# Fitting a helical minibinder to a peroxiredoxin surface

This site asks a binder to handle two kinds of chemistry side by side: exposed charged groups, many of them acidic, and a glycine-rich loop that offers little besides backbone. Polar groups are already well served by water, so a binder that covers them must offer something in return. The target is a glutathione-dependent peroxiredoxin from Halothiobacillaceae, and the binder is a 93-residue miniprotein.

Target sequence: MIQVQDRLPEATLHCRGPQGLDGCSIGELTADQRIVLFAVPGAFTPTCSDKHVPGFLALNEEIRARGIDEIVCVSVNDPFVMKFWAEHLGVGGAIRFLSDGNGMFTRSIGMERDMSGGAMGMRSKRYAMIVSDGQVEWLGVDESGLQNASAESVLAALS

Starting design: SAVARKMALLNKINYAFNLYAYEEALSPPQKEAFKALKKFKRLLREPKKFSKEEIEEMEREFRSKARDLLRDSKNNKHPHLIELKRLVRQFLQ

Backbone model:
């Protein structure tokens, strides 16, 4: 599992861009900036939609004011699901939604979660990280519920 | 402080860039300006790691790329690009 001070492995996340499928490499995403990257077990699911993303929306300006250039949500869902979920939540430009649809980034950092019991297949754990120029500065992981990966925990780590 | 005020405006420019980039593909001048913005902000955040001259040189480069962006985007009326251009003009002033 990825740890604080590790460099993120190279991978490509995806979204629906103006010309169809766009790729965003971890290098492009993290170079020369300090970001928050948080992951949810699944788009449209209750905790993710009702608490996790709304927490990052509510604290967005305050997190950015503490030196965060971009806030990114990642899920093991396809890019179409991620696009419509972002629209459903009305995030606008406050949070960048990126797809790890093939689970390759999630596997490469050791954050896989087997959710077959809920008919969701292989997904990710709930986590949040602060990444500076490709290096993990801070990491919060929730094996269940929402606490360590919350926007409140991220904000506390930035204080 | 003067650095804090400069960083505040650069953060607003960055946010406007994000909003536009999420909806439109960036042109080459827009990409170069965005890359220069990120580097400049990084140097400003780490003043003990970078000399005063390095920071000033990066500011000159960002200002140059920002002017290229304004020329490239002169007639583009996308709402997020209009706001980006306004903030860039404010910085260049």
């Amino acid at each position: 599992m990825i740890q604080v001070q590790d460099r993120l492995p190279e991978a490509t996340l995806h979204c629906r861009g103006p010309q169809g499928l766009d790729g965003c490499s971890i290098g492009e995403l993290t170079a020369d900036q300090r970001i928050v990257l948080f992951a949810v077990p699944g788009a449209f699911t209750p905790t993710c939609s009702d608490k996790h993303v709304p927490g990052f929306l509510a604290l967005n300006e305050e997190i950015r004011a503490r030196g965060i250039d971009e806030i990114v949500c990642v899920s093991v869902n396809d890019p179409f699901v991620m696009k419509f979920w972002a629209e459903h939540l009305g995030v606008g430009g406050a949070i960048r939604f990126l797809s790890d649809g093939n689970g390759m980034f999630t596997r490469s950092i050791g954050m896989e979660r087997d959710m077959s019991g809920g008919a969701m297949g292989m997904r990710s754990k709930r986590y949040a990280m602060i990444v500076s120029d490709g290096q993990v500065e801070w990491l919060g992981v929730d094996e269940s519920g929402l606490q360590n990966a919350s926007a409140e925990s991220v904000l506390a780590a930035l204080s | 402080s003067a650095v804090a005020r400069k960083m505040a405006l650069l953060n607003k420019i960055n946010y406007a860039f994000n909003l536009y980039a999420y909806e439109e593909a960036l042109s080459p001048p827009q990409k170069e300006a965005f890359k220069a913005l990120k580097k400049f902000k990084r140097l400003l955040r780490e003043p003990k790691k970078f000399s005063k001259e390095e920071i000033e040189e990066m500011e000159r480069e960002f200002r140059s790329k920002a002017r290229d962006l304004l020329r490239d985007s002169k007639n583009n009326k996308h709402p997020h690009l209009i706001e980006l251009k306004r903030l860039v003009r404010q910085f260049l002033q």

All structures and outcomes here are computed predictions, and none comes from an experiment.

At the start, the binder's first helix lays Tyr15 against target Arg64, and Leu19 and Tyr22 against target Gly93. Its second helix presents Lys38, Lys39, Lys41, Arg42 and Arg45 to a patch formed by target Asp32, Gln33, Asp69 and Asp133. Each round starts from the best design so far.

## Round 1: R45W

R45W is predicted to weaken binding severely. Binder Arg45 forms a salt bridge with target Asp69, whereas the tryptophan variant cannot be placed reliably on the target. A bulky, neutral indole is probably a poor partner for that carboxylate.

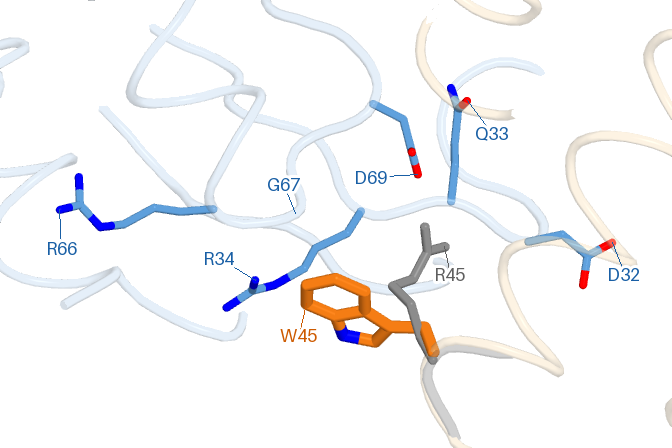
R45W overlaid on the earlier pose near target Asp32, Arg34 and Asp69, with the old side chain gray, the new one orange and target residues blue. Only one of the repeated predictions is pictured each time, with dashes for its possible hydrogen bonds; the text follows the consensus of the predictions, so the two can differ.

## Round 2: R42H

R42H is expected to hurt. Binder Arg42 lies against target Asp32 and pairs with the charges of Asp32 and Asp133. With histidine the docking becomes uncertain, plausibly because a shorter, mostly neutral side chain cannot span these acids.

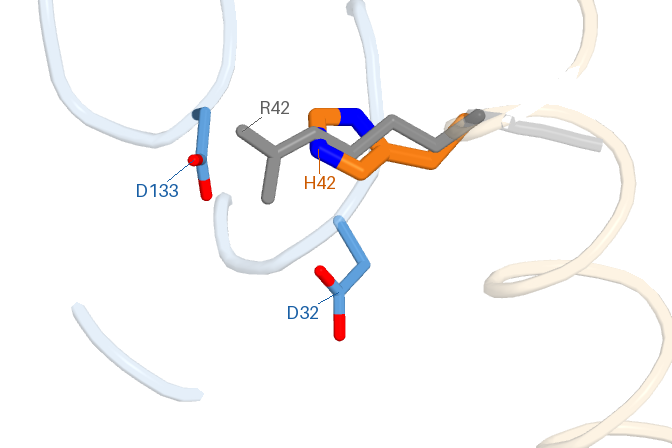
R42H beside target Asp32 and Asp133.

## Round 3: Y22E

Y22E is far inferior by the score. Binder Tyr22 hydrogen-bonds to target Glu70 and rests on Gly93 and Arg96, while the variant has no dependable placement. Glutamate removes the ring and brings a negative charge toward Glu70, and either could be responsible.

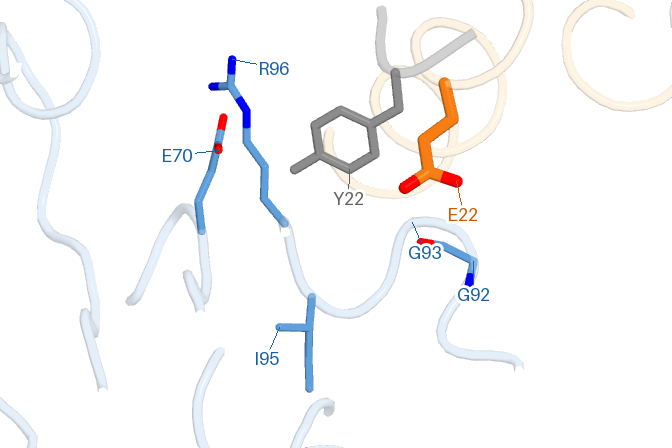
Y22E with target Glu70, Gly93 and Arg96.

## Round 4: L19P and K39N

Together, L19P and K39N are predicted to be very harmful. Binder Leu19 normally contacts target Gly93, and binder Lys39 contacts target Asp32, but no clear binding mode remains. Proline may distort the first helix and asparagine gives up a positive charge, though their effects cannot be separated.

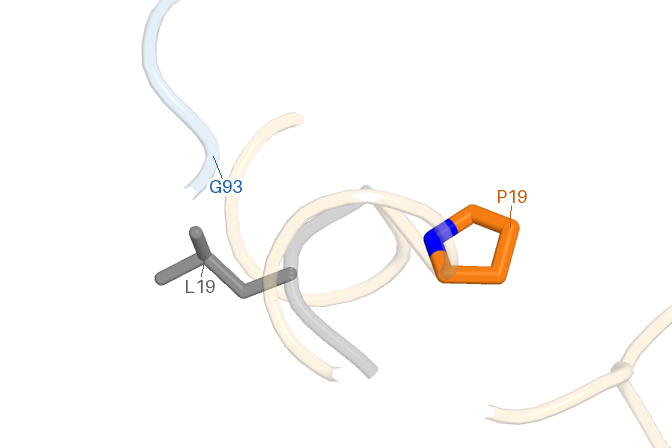
L19P overlaid on the earlier pose beside target Gly93.

## Round 5: K39Y

K39Y is predicted to weaken binding. Binder Lys39 leans on target Asp32 without a salt bridge, yet tyrosine leaves the complex poorly defined. A flexible cation may suit this acidic neighbourhood even without direct pairing.

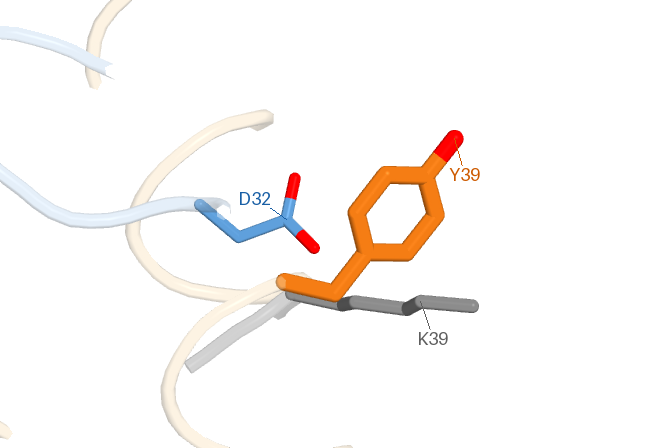
K39Y next to target Asp32.

## Round 6: N14I and R45K

The pair N14I and R45K is expected to hurt badly. Both binder positions face target Asp69, which Asn14 grazes and Arg45 holds in a salt bridge, and the variant finds no convincing fit. Lysine keeps the charge, so the cause may be its shorter reach, the loss of the polar Asn14, or both.

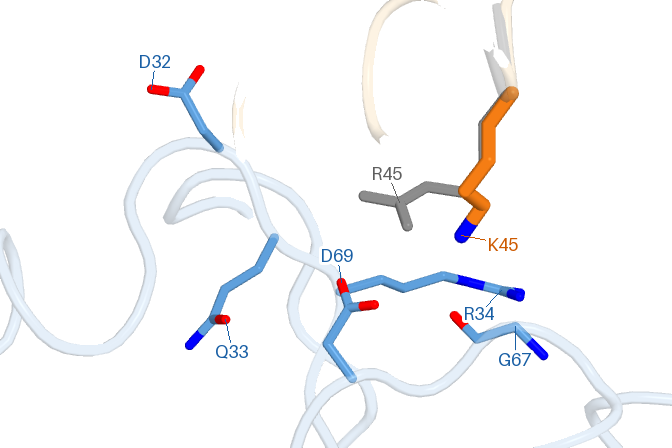
R45K overlaid on the earlier pose near target Arg34, Gly67 and Asp69.

## Round 7: A25G and R45L

Combining A25G with R45L is predicted to weaken binding sharply. Binder Ala25, in a loop, only brushes target Pro18, and the variant's contacts are unresolved. Leucine cannot reproduce the salt bridge to target Asp69, a likely cause in view of round 1, although glycine's flexibility may contribute.

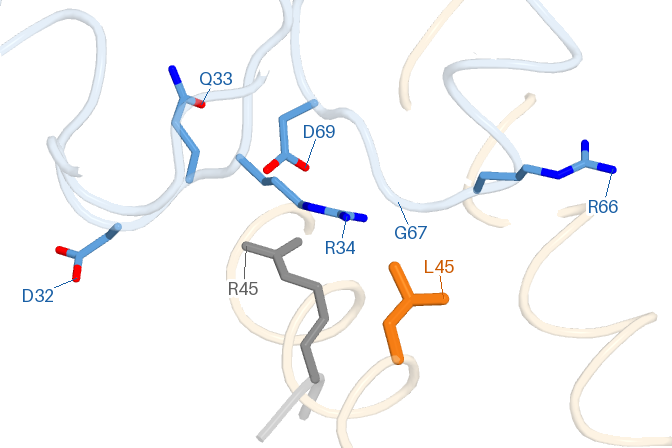
R45L among target Arg34, Arg66 and Asp69.

## Round 8: N18Y

N18Y is inferior by the score. Binder Asn18 makes only glancing contact with target Arg64, Asp69 and Glu70, and tyrosine yields no trustworthy arrangement. Its rigid ring may be too large for this polar space.

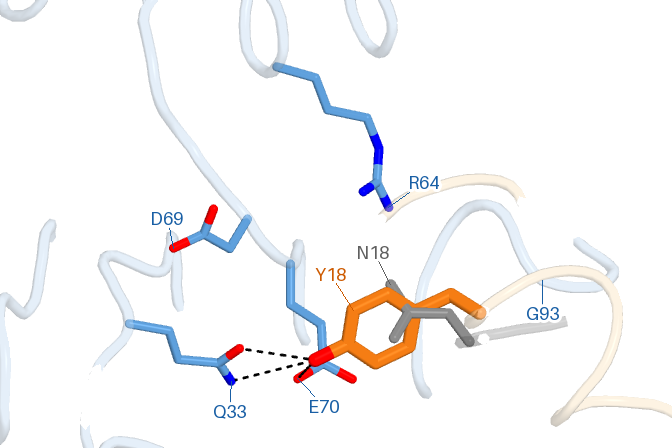
N18Y facing target Arg64, Asp69 and Glu70.

## Round 9: Y15M and K41R

Y15M with K41R is predicted to be strongly harmful. Binder Tyr15 rests on target Arg64 and binder Lys41 pairs with target Asp69, but the variant cannot be docked with confidence. Either the lost ring or the bulkier cation could explain this.

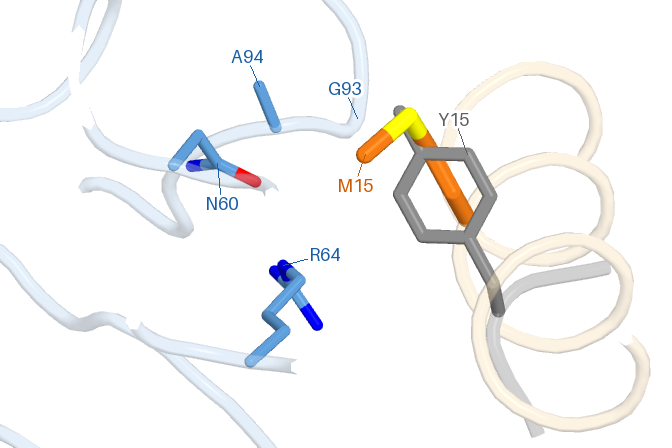
Y15M near target Asn60, Arg64 and Ala94.

## Round 10: N18Q

N18Q is predicted to strengthen binding greatly, and the variant becomes the best design so far. Where asparagine scarcely reached the target, binder Gln18 hydrogen-bonds to the backbone of target Asp69 and lies against Glu70. One extra methylene seems to bring the amide within range without the bulk of tyrosine.

Neighbouring contacts shift too. Binder Asn14 gains a hydrogen bond to the target Asp69 backbone, and binder Tyr15 reaches target Ala94. Binder Tyr22 picks up target Gly92 while giving up its hydrogen bond to Glu70 and its contact with Arg96.

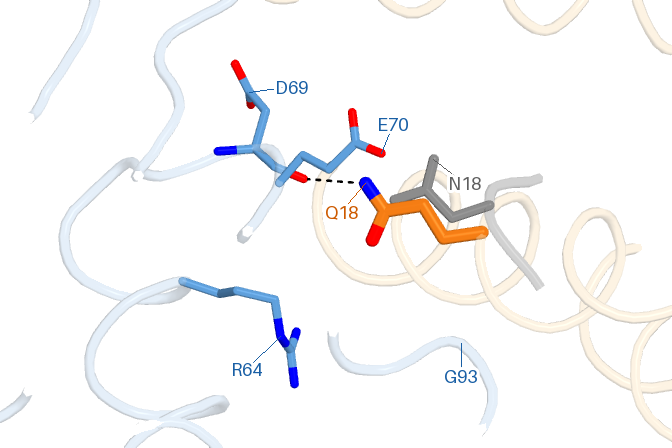
N18Q with target Arg64, Asp69, Glu70 and Gly93.

## Round 11: N14H and K38D

N14H plus K38D is far inferior by the score to the Gln18 design. Binder Asn14 bonds to the target Asp69 backbone and binder Lys38 lies along target Gln33, whereas the variant has no settled position. Histidine may miss the hydrogen bond, and aspartate may be repelled by nearby target acids.

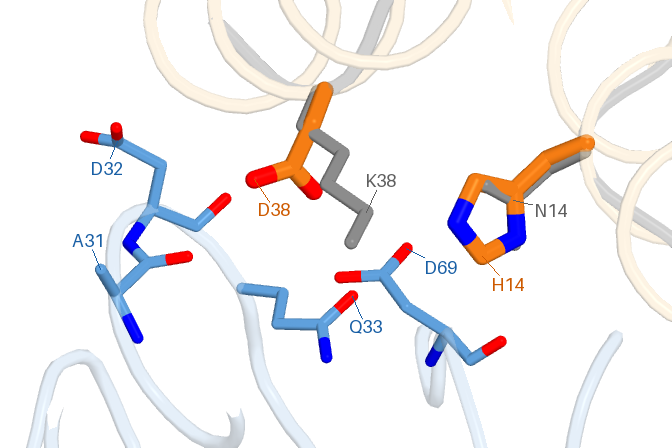
K38D and N14H overlaid on the earlier pose near target Asp32, Gln33 and Asp69.

## Round 12: E24V and R42K

E24V and R42K together are predicted to be harmless, but bring no gain and are not kept. Binder residue 24 skims target Pro18 as either glutamate or valine. Binder Lys42 preserves the packing on target Asp32 and the salt bridges to Asp32 and Asp133. Set beside the histidine result, this suggests that the position needs a long cation, with either kind serving.

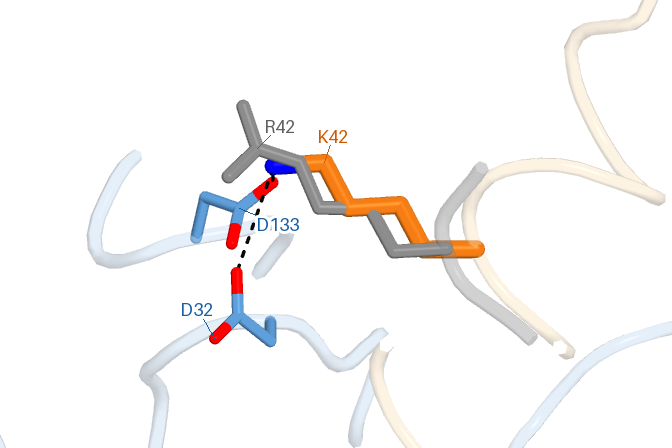
R42K beside target Asp32 and Asp133.

## Round 13: Y15D

Y15D is expected to hurt greatly. The ring of binder Tyr15 covers target Arg64 and Ala94, and with aspartate no reliable complex emerges. Although an acid could in principle pair with arginine, broad packing appears to matter more here.

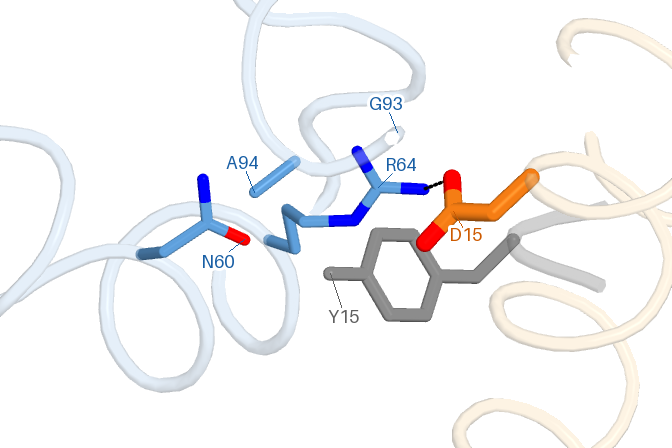
Y15D near target Arg64 and Ala94.

## Round 14: E32K

E32K leaves predicted binding about the same and is not carried forward. Binder residue 32, on the second helix, makes no persistent target contact in either form, which probably explains why its charge can be reversed.

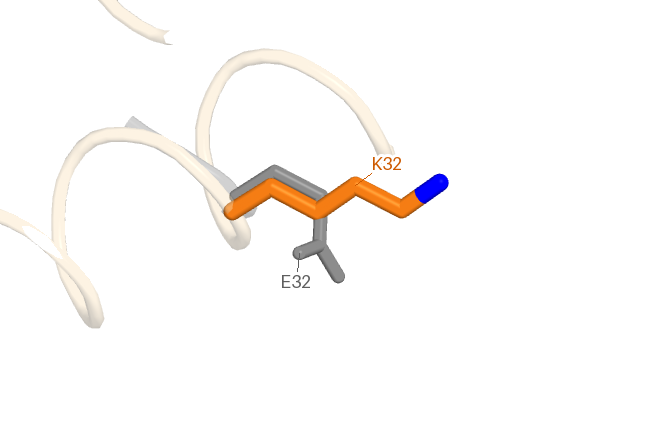
E32K on the binder, with no target residue close enough to draw.

## Round 15: K38F

K38F is predicted to weaken binding substantially. Binder Lys38 contacts target Gln33, while phenylalanine leaves the binder's placement in doubt. A rigid hydrophobic ring probably suits this polar loop less well than a flexible, charged chain.

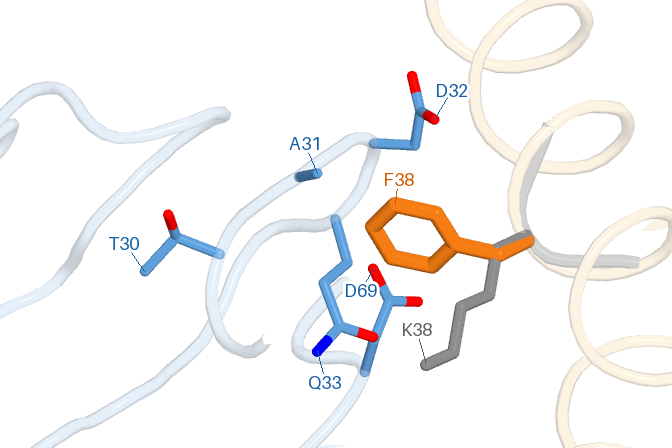
K38F overlaid on the earlier pose near target Ala31, Asp32 and Gln33.

## Round 16: F34Y and K52P

F34Y with K52P is predicted to be helpful, and both join the best design so far. Binder Phe34 has no lasting target contact, whereas Tyr34 just reaches target Glu70. Binder position 52, in the third helix, makes no regular contact before or after. These contacts do not explain the gain, and neither substitution can be credited alone.

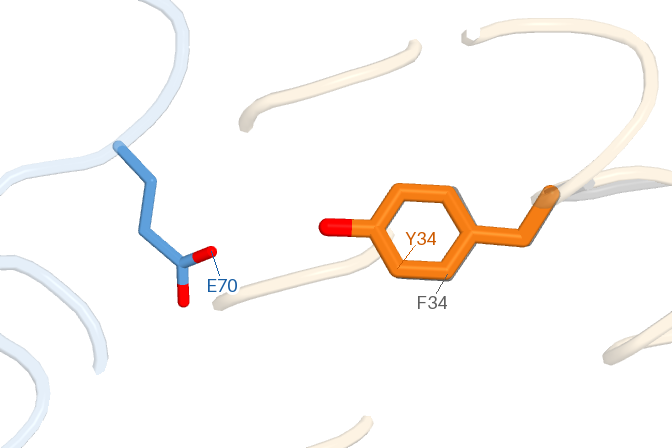
F34Y near target Glu70.

## Round 17: Y15F and L19K

The combination of Y15F and L19K is superior by the score, and both are kept. Binder Phe15 still covers target Arg64 and Ala94, so the hydroxyl appears dispensable. Binder Lys19 touches target Gly93 more lightly than leucine did, while binder Tyr22 gains contact with target Val91. A small adjustment along this loop may help, but the share of each substitution is unknown.

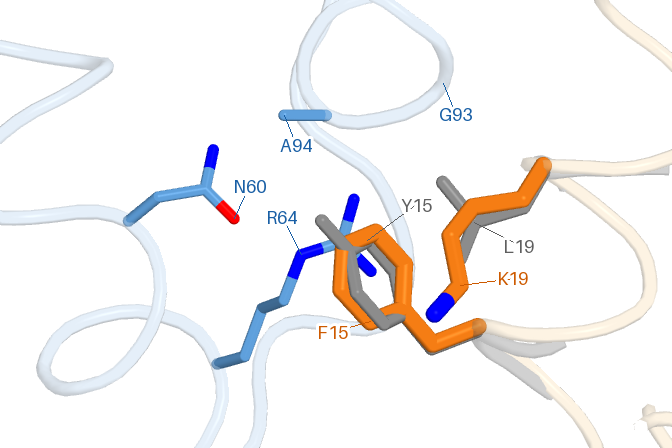
Y15F and L19K with target Arg64, Gly93 and Ala94.

## What this target wants

The best design overall carries Y15F, N18Q, L19K, F34Y and K52P. It is far superior to the start by the score, and its interface is predicted with confidence.

Final design: SAVARKMALLNKINFAFQKYAYEEALSPPQKEAYKALKKFKRLLREPKKFSPEEIEEMEREFRSKARDLLRDSKNNKHPHLIELKRLVRQFLQ

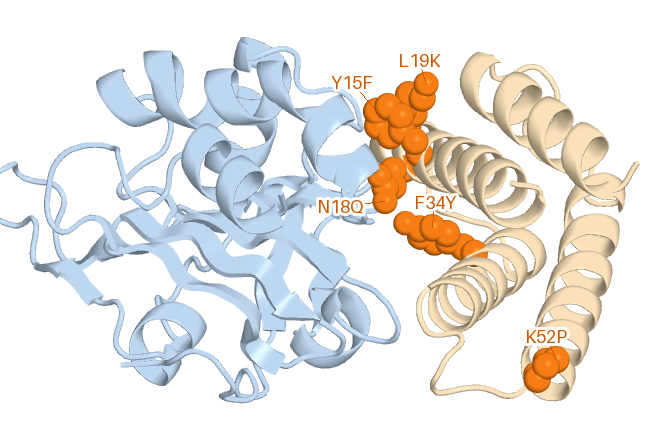
The whole final complex, with the target pale blue, the binder pale orange and side chains that differ from the start as orange spheres.

The predictions favor a binder that engages target Asp69 through both side chain and backbone. Binder Lys41 and Arg45 pair with its carboxylate, while the amides of Asn14 and Gln18 hydrogen-bond to its backbone. Glutamine at 18 is the clearest single gain, and in the final model it also bonds to target Arg64. Every replacement of binder Arg45 fares badly, though only tryptophan is tested alone, and positions 14 and 41 change only alongside other substitutions.

Around target Asp32, Gln33 and Asp133, the predictions favor long cations: arginine or lysine at binder position 42, and lysine at 38 and 39. On the first helix they favor aromatic rings, with phenylalanine or tyrosine at 15 over target Arg64 and Ala94, and tyrosine at 22 along target Val91 to Gly93.

The changes to avoid, by these predictions, are acids in place of those rings, aromatic side chains in place of the interface cations, and a bulky ring at binder position 18.